Fitting a small helical binder to MraZ

A glutamate stands out on one face of MraZ, a negative charge among leucines and phenylalanines, with a lysine one helical turn away. Our target is this transcriptional regulator from Candidatus Paceibacterota, possibly a single domain of it, and our binder has 65 residues. The structures and outcomes here are all computed predictions, and none has been measured in a lab.

Target sequence: MFIGKYYYTLESKGRVSLPKVFRTHQKNWVITRGLDGAIFLFPETIYQLEVEKLSQLSSHKRIVRDAVRLLSNDAVNLTPDKLGRISIPDYLIATAGLSKNLVIVGSLSKVEIWDRDKYHTYMETLVVAAETTVEQLPGQV

Starting binder: DEEDEEEDEEDLEEPLEEMLKIAVKYEIKHGFFSIIKDIAFLLAEIYGIMSDEELEAMYNKLKNQ

Co-folded model of the target and the binder:
Amino acid sequence: MFIGKYYYTLESKGRVSLPKVFRTHQKNWVITRGLDGAIFLFPETIYQLEVEKLSQLSSHKRIVRDAVRLLSNDAVNLTPDKLGRISIPDYLIATAGLSKNLVIVGSLSKVEIWDRDKYHTYMETLVVAAETTVEQLPGQV
Amino acid sequence: DEEDEEEDEEDLEEPLEEMLKIAVKYEIKHGFFSIIKDIAFLLAEIYGIMSDEELEAMYNKLKNQ
């Protein structure tokens, strides 16, 4: 289970340190396009669970093929180097809008990599939306 | 032979429902949200079928079965 928030910088060749607590006992990863402007970093076995079920759907329908494309086309297997760094592919850096300052967060079954400023802007917006949603929950009647 | 995908919206909704079923099974079994739910919502928006509200209602119905 991955939890916590860690601040790092993007280094040359798209390298960034992966927090030691995340890579203890976890060797093989899959990095892929995330949602909401994030990059997702899965343990390989967790990624395989996500893909396995989707692969059972019939591929003759275009929308099913597009689901596979969204999950798999940008995905790369990776292992941290001996210094504990991962190399983020240039196309993922571009799509996530990563700059120099990054935040790496645990997201329970996976890890997320964000541009620091985008992350904090998103979390500010999310907190406001969550407060509004709680006020609208049914339950008093 | 470029055959237009003459699938109507009902044919596209069925795969989305199946993706939501997979997500619900995964969530129940593992206790984590599945990315497949998020992909289904994104594809529904891209294809212009089913609103977020309709998909959420379908997801909740499947979750309560």

The glutamate is the target's Glu50, on a helix with Leu49, Lys53 and Leu54. Another target helix carries Ile63, Asp66, Ala67, Leu70 and Leu71, and strands supply Phe40 and Phe42. The binder meets them mainly with its second and third helices. Each mutant is made from the best design so far and compared with it, and all mutations are in the binder.

Problem: What happens with Ile35 to Arg, Ile39 to Trp and Tyr47 to Gln, all in the third helix?

Solution: The mutant ranks far worse and cannot be placed reliably on the target. Ile35 lay against the target's Phe40, Phe42 and Leu71, Ile39 against its Ala67 and Leu71, and Tyr47 hydrogen-bonded to its Asp66. Charge or extra bulk probably suits this oily patch poorly, though no single mutation can be blamed.

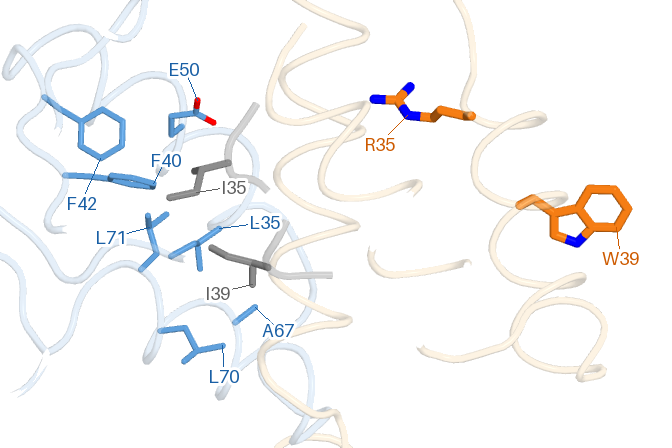
Ile35 to Arg and Ile39 to Trp overlaid on the earlier pose near the target's Phe40, Phe42 and Leu71, with old side chains gray, new ones orange and target residues blue. The close-ups each come from a single predicted structure, whose polar contacts are dashed; some don't hold up in repeat predictions, and the text doesn't count them.

Problem: How do Leu16 to Met, Ile36 to Asn and Leu43 to Asp fare?

Solution: The predicted effect is strongly negative, and the binder's position becomes uncertain. Leu16 touched the target's Ile63, while Ile36 only grazed the site. Leu43 covered the target's Ile63, Asp66, Ala67 and Leu70, so aspartate there would plausibly bury a charge beside a like charge.

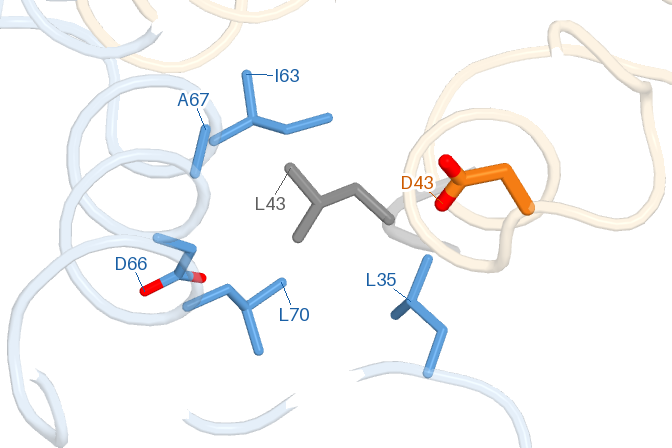
Leu43 to Asp, overlaid on the earlier pose, near the target's Ile63, Asp66, Ala67 and Leu70.

Problem: What about Asp11 to His, Met19 to Phe and Ile22 to Met in the second helix?

Solution: This mutant ranks lower, with no dependable placement. Asp11 was peripheral, but Met19 rested on the target's Val64 and Ala67, and Ile22 on its Lys53 and Leu57. A rigid ring may fit less easily than flexible methionine.

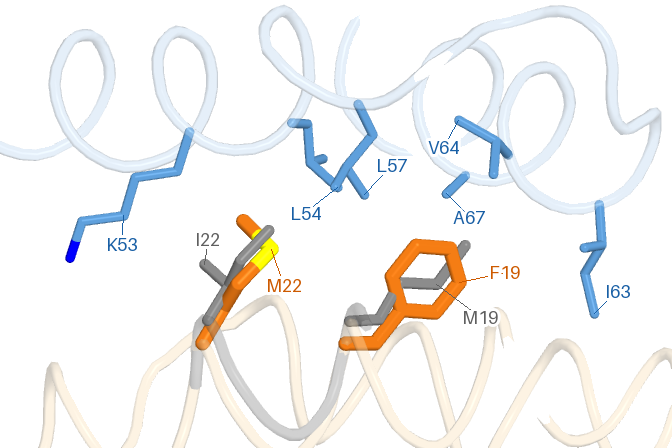
Met19 to Phe and Ile22 to Met near the target's Lys53, Leu57, Val64 and Ala67.

Problem: What follows from Tyr26 to Phe with Ile36 to Thr?

Solution: The ranking hardly moves, and the starting design stays. Phe26 keeps the target's Glu50 but leaves its Leu49. Thr36 gains a hydrogen bond to that glutamate, while the binder's Ile39 loses the target's Leu71. Gains and losses may cancel.

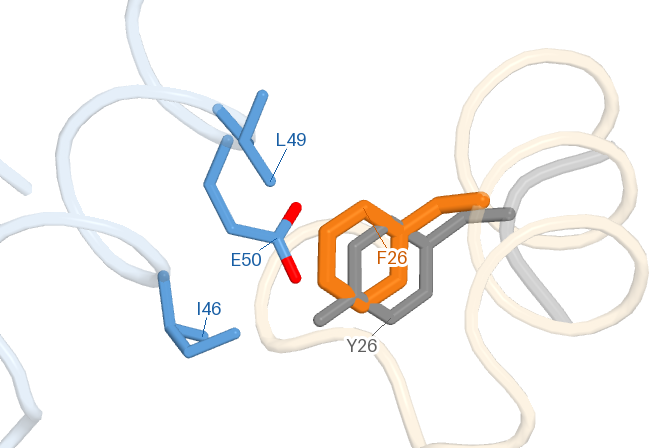
Tyr26 to Phe beside the target's Ile46, Leu49 and Glu50.

Problem: How does the binder take Leu12 to Ile and Leu43 to Tyr?

Solution: By the model it is much less likely to bind, and no trustworthy complex emerges. Both leucines touched the target's Ile63. The first swap only moves a branch, whereas the second brings a large ring toward the target's Ala67 and Leu70, making it the likelier culprit.

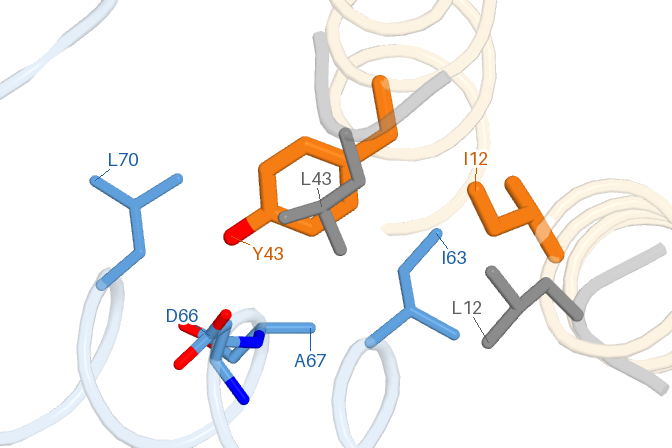
Leu43 to Tyr and Leu12 to Ile near the target's Ile63, Asp66, Ala67 and Leu70.

Problem: What do Glu7 to Asn, in a loop, and Tyr47 to Ile do?

Solution: The calculation strongly disfavors them and leaves the binding arrangement unresolved. Glu7 only brushed the target. Tyr47 lay along the target's Arg62 and Ile63 and hydrogen-bonded to its Asp66 and the Ile63 backbone. Isoleucine has neither that reach nor a hydroxyl, which probably matters.

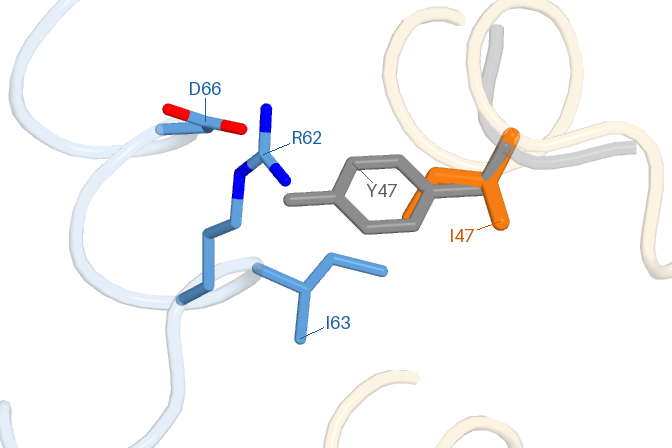
Tyr47 to Ile, overlaid on the earlier pose, beside the target's Arg62, Ile63 and Asp66.

Problem: Where do Glu5 to Met, Ser34 to Ala and Ile36 to Phe lead?

Solution: They rank far lower, with no reliable fit to inspect. Glu5 and Ile36 were marginal contacts, but Ser34, in the loop before the third helix, hydrogen-bonded to the target's Glu50. Alanine's side chain cannot do that, and the new ring may add crowding.

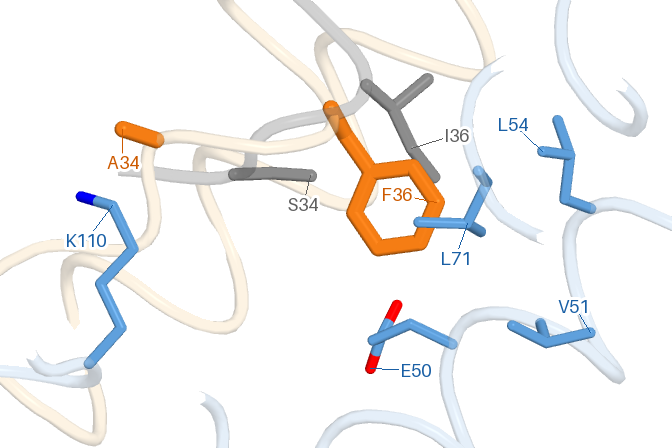
Ile36 to Phe and Ser34 to Ala near the target's Glu50, Leu54 and Leu71.

Problem: What comes of Pro15 to Ser, Tyr26 to Phe and Lys29 to Glu, along the second helix?

Solution: This mutant ranks far better and becomes the best design so far. Lys29 had no lasting partner, but Glu29 forms a salt bridge with the target's Lys53. Phe26 adds that lysine to its contacts with the target's Leu49 and Glu50. Ser15 touches the target less than proline did, but restores a backbone NH that may steady the helix. The charge reversal is an appealing explanation, although it is not tested alone.

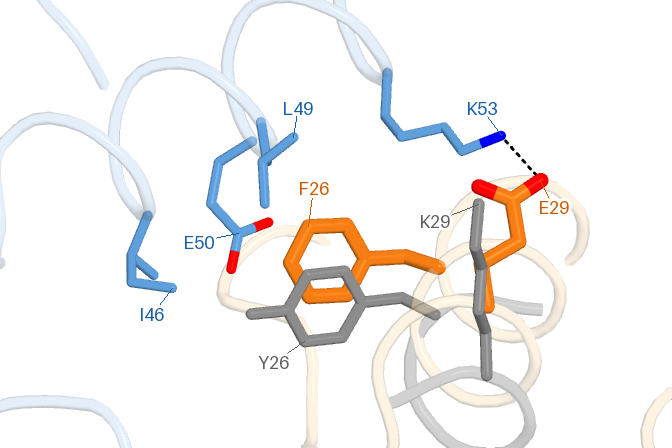
Tyr26 to Phe and Lys29 to Glu beside the target's Leu49, Glu50 and Lys53.

Problem: What is the effect of Met19 to Leu, Phe33 to Pro and Ile35 to Val?

Solution: The predicted effect is positive, and all three are carried forward. Leu19 keeps the target's Leu57, Ile63 and Ala67 but releases its Val64. Val35 retains the target's Phe40 and Phe42 and a backbone hydrogen bond to its Glu50. Pro33, as peripheral as its predecessor, may stiffen the loop. The contacts change too little to explain the gain clearly.

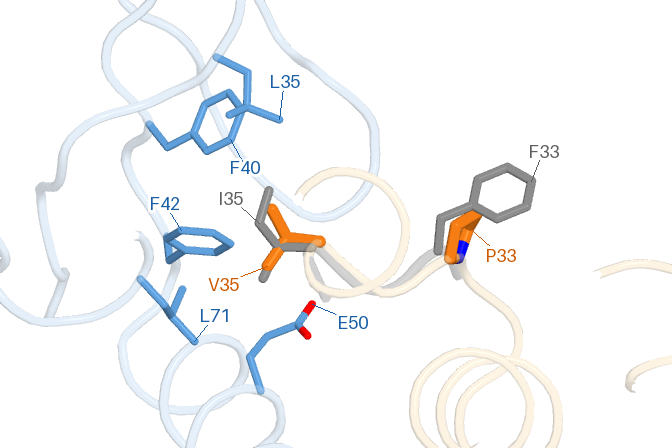
Ile35 to Val and Phe33 to Pro near the target's Phe40, Phe42 and Glu50.

Problem: How do Glu5 to Ser, Leu19 to Tyr and Phe26 to Trp compare?

Solution: They rank much worse. Position 5 stays clear of the target. Tyr19 trades the target's Ile63 for its Leu54 and Val64, and Trp26 newly reaches its Ile46. However, the binder's Glu29 loses its salt bridge and His30 leaves the target's Leu49, suggesting that the larger rings displace their neighbors.

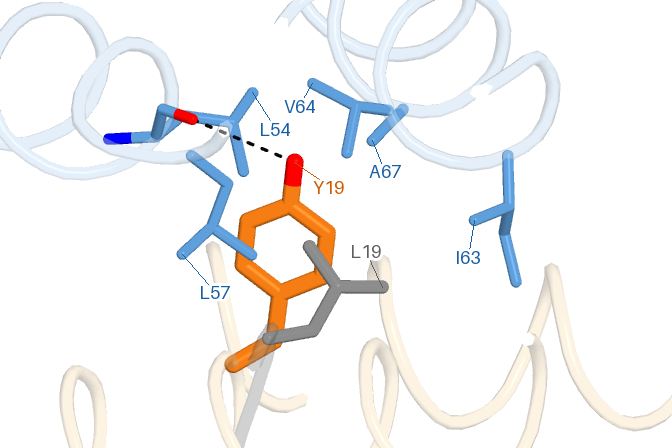
Leu19 to Tyr among the target's Leu54, Leu57, Ile63, Val64 and Ala67.

Problem: What changes with Leu12 to Gln and Lys25 to Ser in the second helix?

Solution: The calculation favors this pair, which joins the best design so far. Gln12 lies against the target's Ile63 as leucine did. Lys25 only skimmed the target's Lys53, whereas Ser25 hydrogen-bonds to it. Replacing a nearby positive charge with an acceptor plausibly helps, though either mutation could contribute.

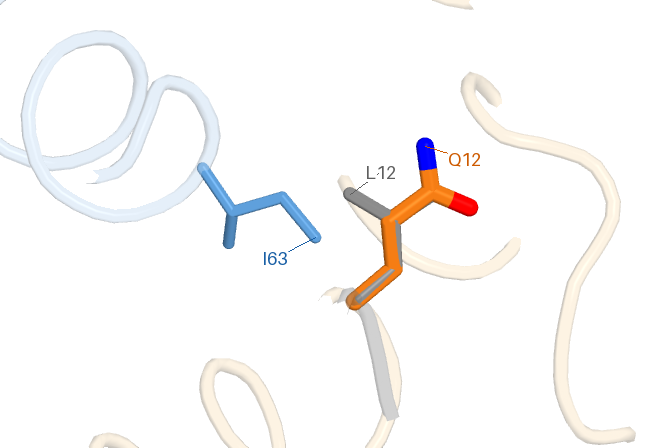
Leu12 to Gln beside the target's Ile63.

Problem: What happens after Glu18 to Ala, Ile22 to Ala and His30 to Gln?

Solution: The mutant ranks about level and is not kept. Ala18 nearly lets go of the target's Leu57, and Ala22 exchanges the target's Leu54 and Leu57 for its Lys53. Gln30 preserves histidine's contact with the target's Leu49. The lost packing seems to matter little.

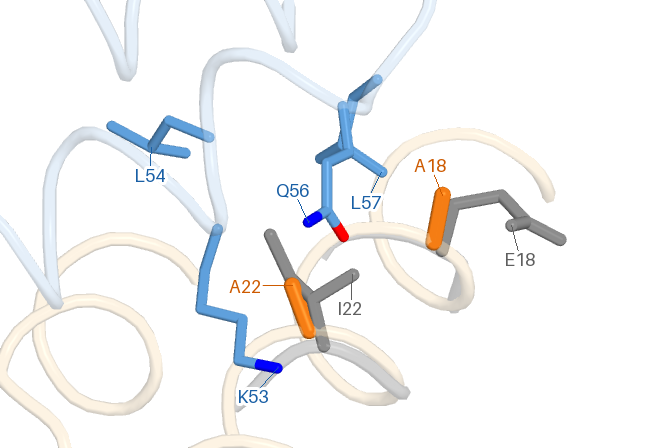
Ile22 to Ala and Glu18 to Ala near the target's Lys53, Leu54 and Leu57.

Problem: How about Glu7 to Gln, Ser34 to His and Tyr47 to Asp?

Solution: Predicted binding becomes much less likely, and the model finds no convincing placement. Glu7 was marginal, but Ser34 hydrogen-bonded to the target's Glu50 and Tyr47 to its Asp66. Histidine may be too large for serine's role, and aspartate would probably repel the target's aspartate.

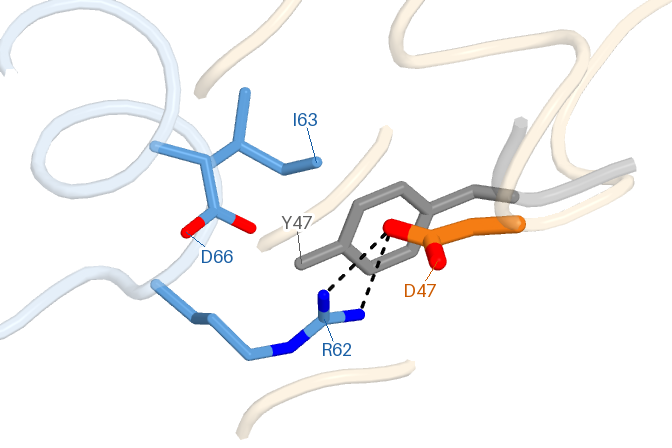
Tyr47 to Asp beside the target's Arg62, Ile63 and Asp66.

Problem: What if Glu3 to Ser, in the first helix, accompanies Ile22 to Ala and His30 to Gln?

Solution: The predicted effect is roughly neutral, so the best design so far stands. Position 3 loses the target's Arg62, Ala22 keeps its Leu57 but not Leu54, and Gln30 still meets its Leu49. Again, position 22 appears to tolerate a small side chain.

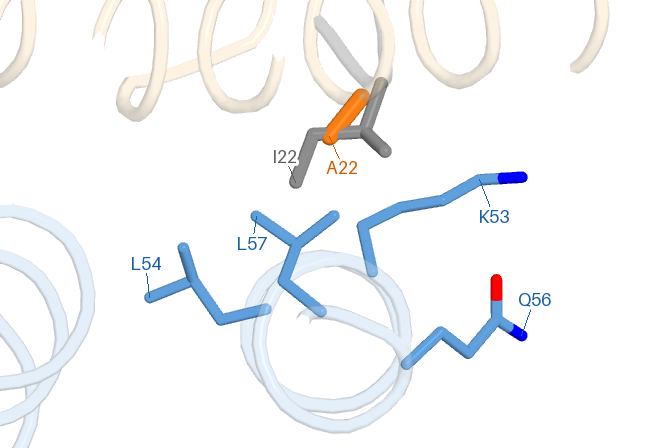
Ile22 to Ala near the target's Lys53, Leu54 and Leu57.

Problem: What do Val35 to Asn and Leu43 to Tyr bring to the third helix?

Solution: Together they are heavily disfavored by the calculation. Asn35 keeps the backbone bond to the target's Glu50 and contact with its Phe42, but loses its Phe40. Tyr43 gains a hydrogen bond to the target's Asp66 backbone while giving up its Leu70. The new bond apparently cannot repay the lost nonpolar packing.

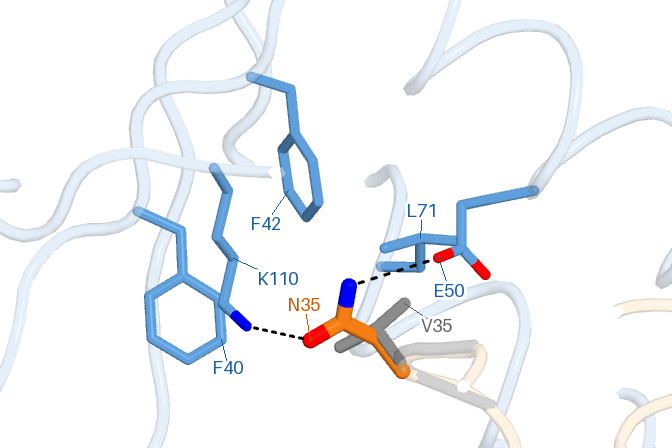
Val35 to Asn beside the target's Phe40, Phe42 and Glu50.

Problem: How does the design respond to Glu3 to Asn, Asp4 to Asn and Glu29 to Ala?

Solution: It ranks worse. Positions 3 and 4 drift from the target's Arg62, Ala29 cannot form the salt bridge to its Lys53, and the binder's Phe26 also loses that lysine. Since an earlier mutant lost Glu3 without evident cost, the bridge is the stronger suspect, though the binder's lower overall negative charge could also matter.

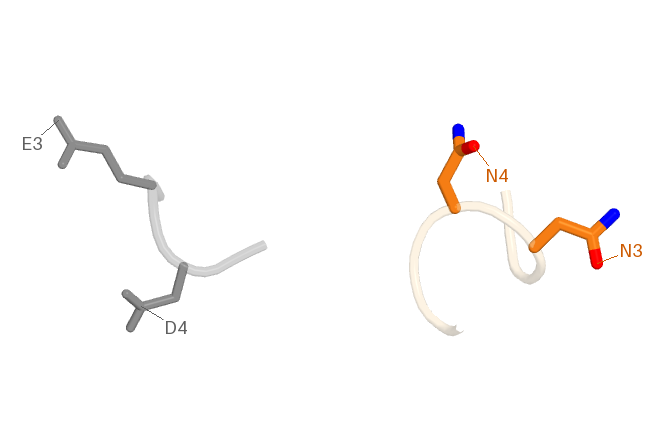
Glu3 to Asn and Asp4 to Asn, with the old binder overlaid on the new pose and no target residue near enough to draw.

Problem: What results from Ser15 to Ala, Ile22 to Leu and Phe26 to Tyr?

Solution: The predicted effect is negative. Ala15 adds the target's Lys61, Leu22 adds its Lys53, and Tyr26 keeps the same partners as phenylalanine. The binder's Leu19 does lose the target's Leu57, but the contacts offer no clear explanation.

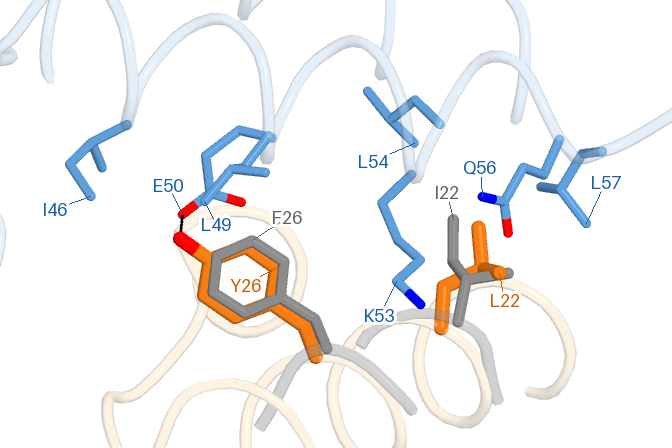
Phe26 to Tyr and Ile22 to Leu near the target's Leu49, Glu50, Lys53, Leu54 and Leu57.

Problem: What do Glu3 to Ser, Lys21 to Arg and Ser51 to Thr change?

Solution: The ranking is essentially unchanged, and they are not adopted. Positions 21 and 51, in the second helix and a loop, make no persistent contact before or after. Position 3 again leaves the target's Arg62, so that contact looks dispensable.

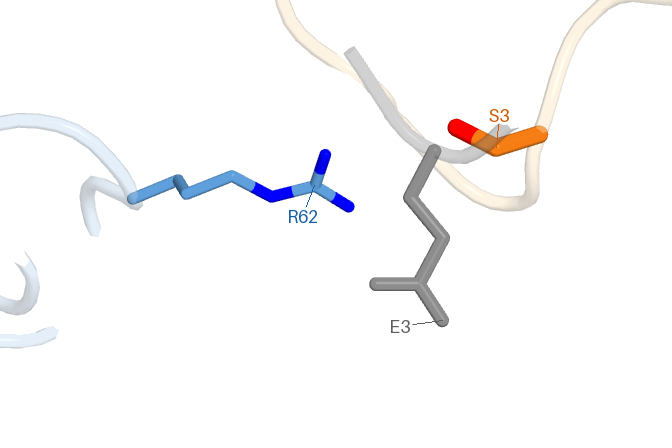
Glu3 to Ser near the target's Arg62.

Problem: How do Glu7 to Thr, Phe26 to Tyr and Leu43 to Val turn out?

Solution: This mutant ranks far lower. Position 7 loses its faint contacts. Tyr26 hydrogen-bonds to the target's Glu50 but leaves its Leu49 and Lys53. Val43 touches the target's Ile63 instead of its Asp66, Ala67 and Leu70, suggesting that valine is too short to stand in for leucine.

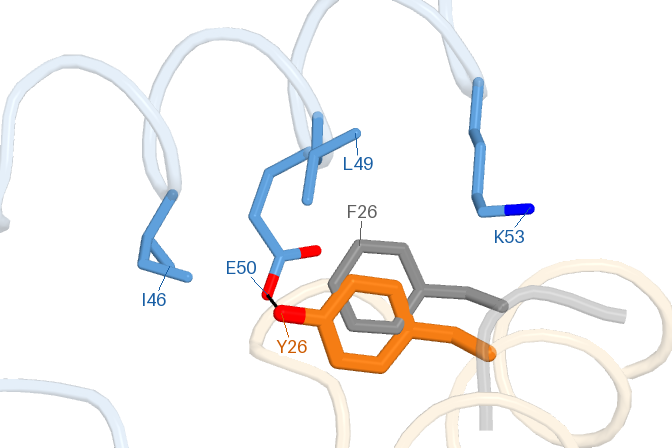
Phe26 to Tyr beside the target's Leu49, Glu50 and Lys53.

The best design overall carries Leu12 to Gln, Pro15 to Ser, Met19 to Leu, Lys25 to Ser, Tyr26 to Phe, Lys29 to Glu, Phe33 to Pro and Ile35 to Val. It ranks far better than the start, and its interface is predicted with confidence.

Final binder: DEEDEEEDEEDQEESLEELLKIAVSFEIEHGFPSVIKDIAFLLAEIYGIMSDEELEAMYNKLKNQ

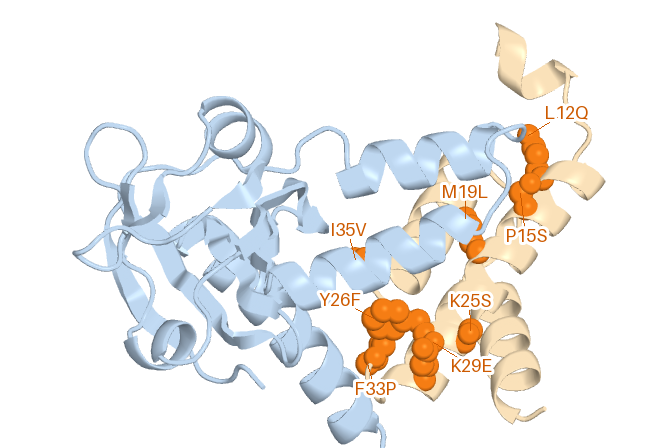
The final complex, with the target pale blue, the binder pale orange and side chains that differ from the start shown as orange spheres.

Because mutations came in groups, the lessons for individual positions are inferences. The predictions favor moderately sized nonpolar side chains at the core: the binder's Val35 against the target's Phe40 and Phe42, Ile39 and Leu43 over the target's Ala67 and Leu70, Leu19 by its Leu57, and Phe26 across its Leu49, Glu50 and Lys53. Around that core they favor polar partners for the target's charges, with the binder's Ser34 meeting Glu50, Tyr47 meeting Asp66, and Ser25 and Glu29 meeting Lys53. Binder positions 3, 18, 22 and 30 look more forgiving.

The calculations disfavor mutants with a ring at binder position 19, tryptophan at 26 or 39, a polar or charged side chain at 35, or alanine in place of the salt-bridging glutamate at 29. Above all, they argue against replacing the binder's Ser34, Leu43 or Tyr47, since every mutant that does so ranks far worse.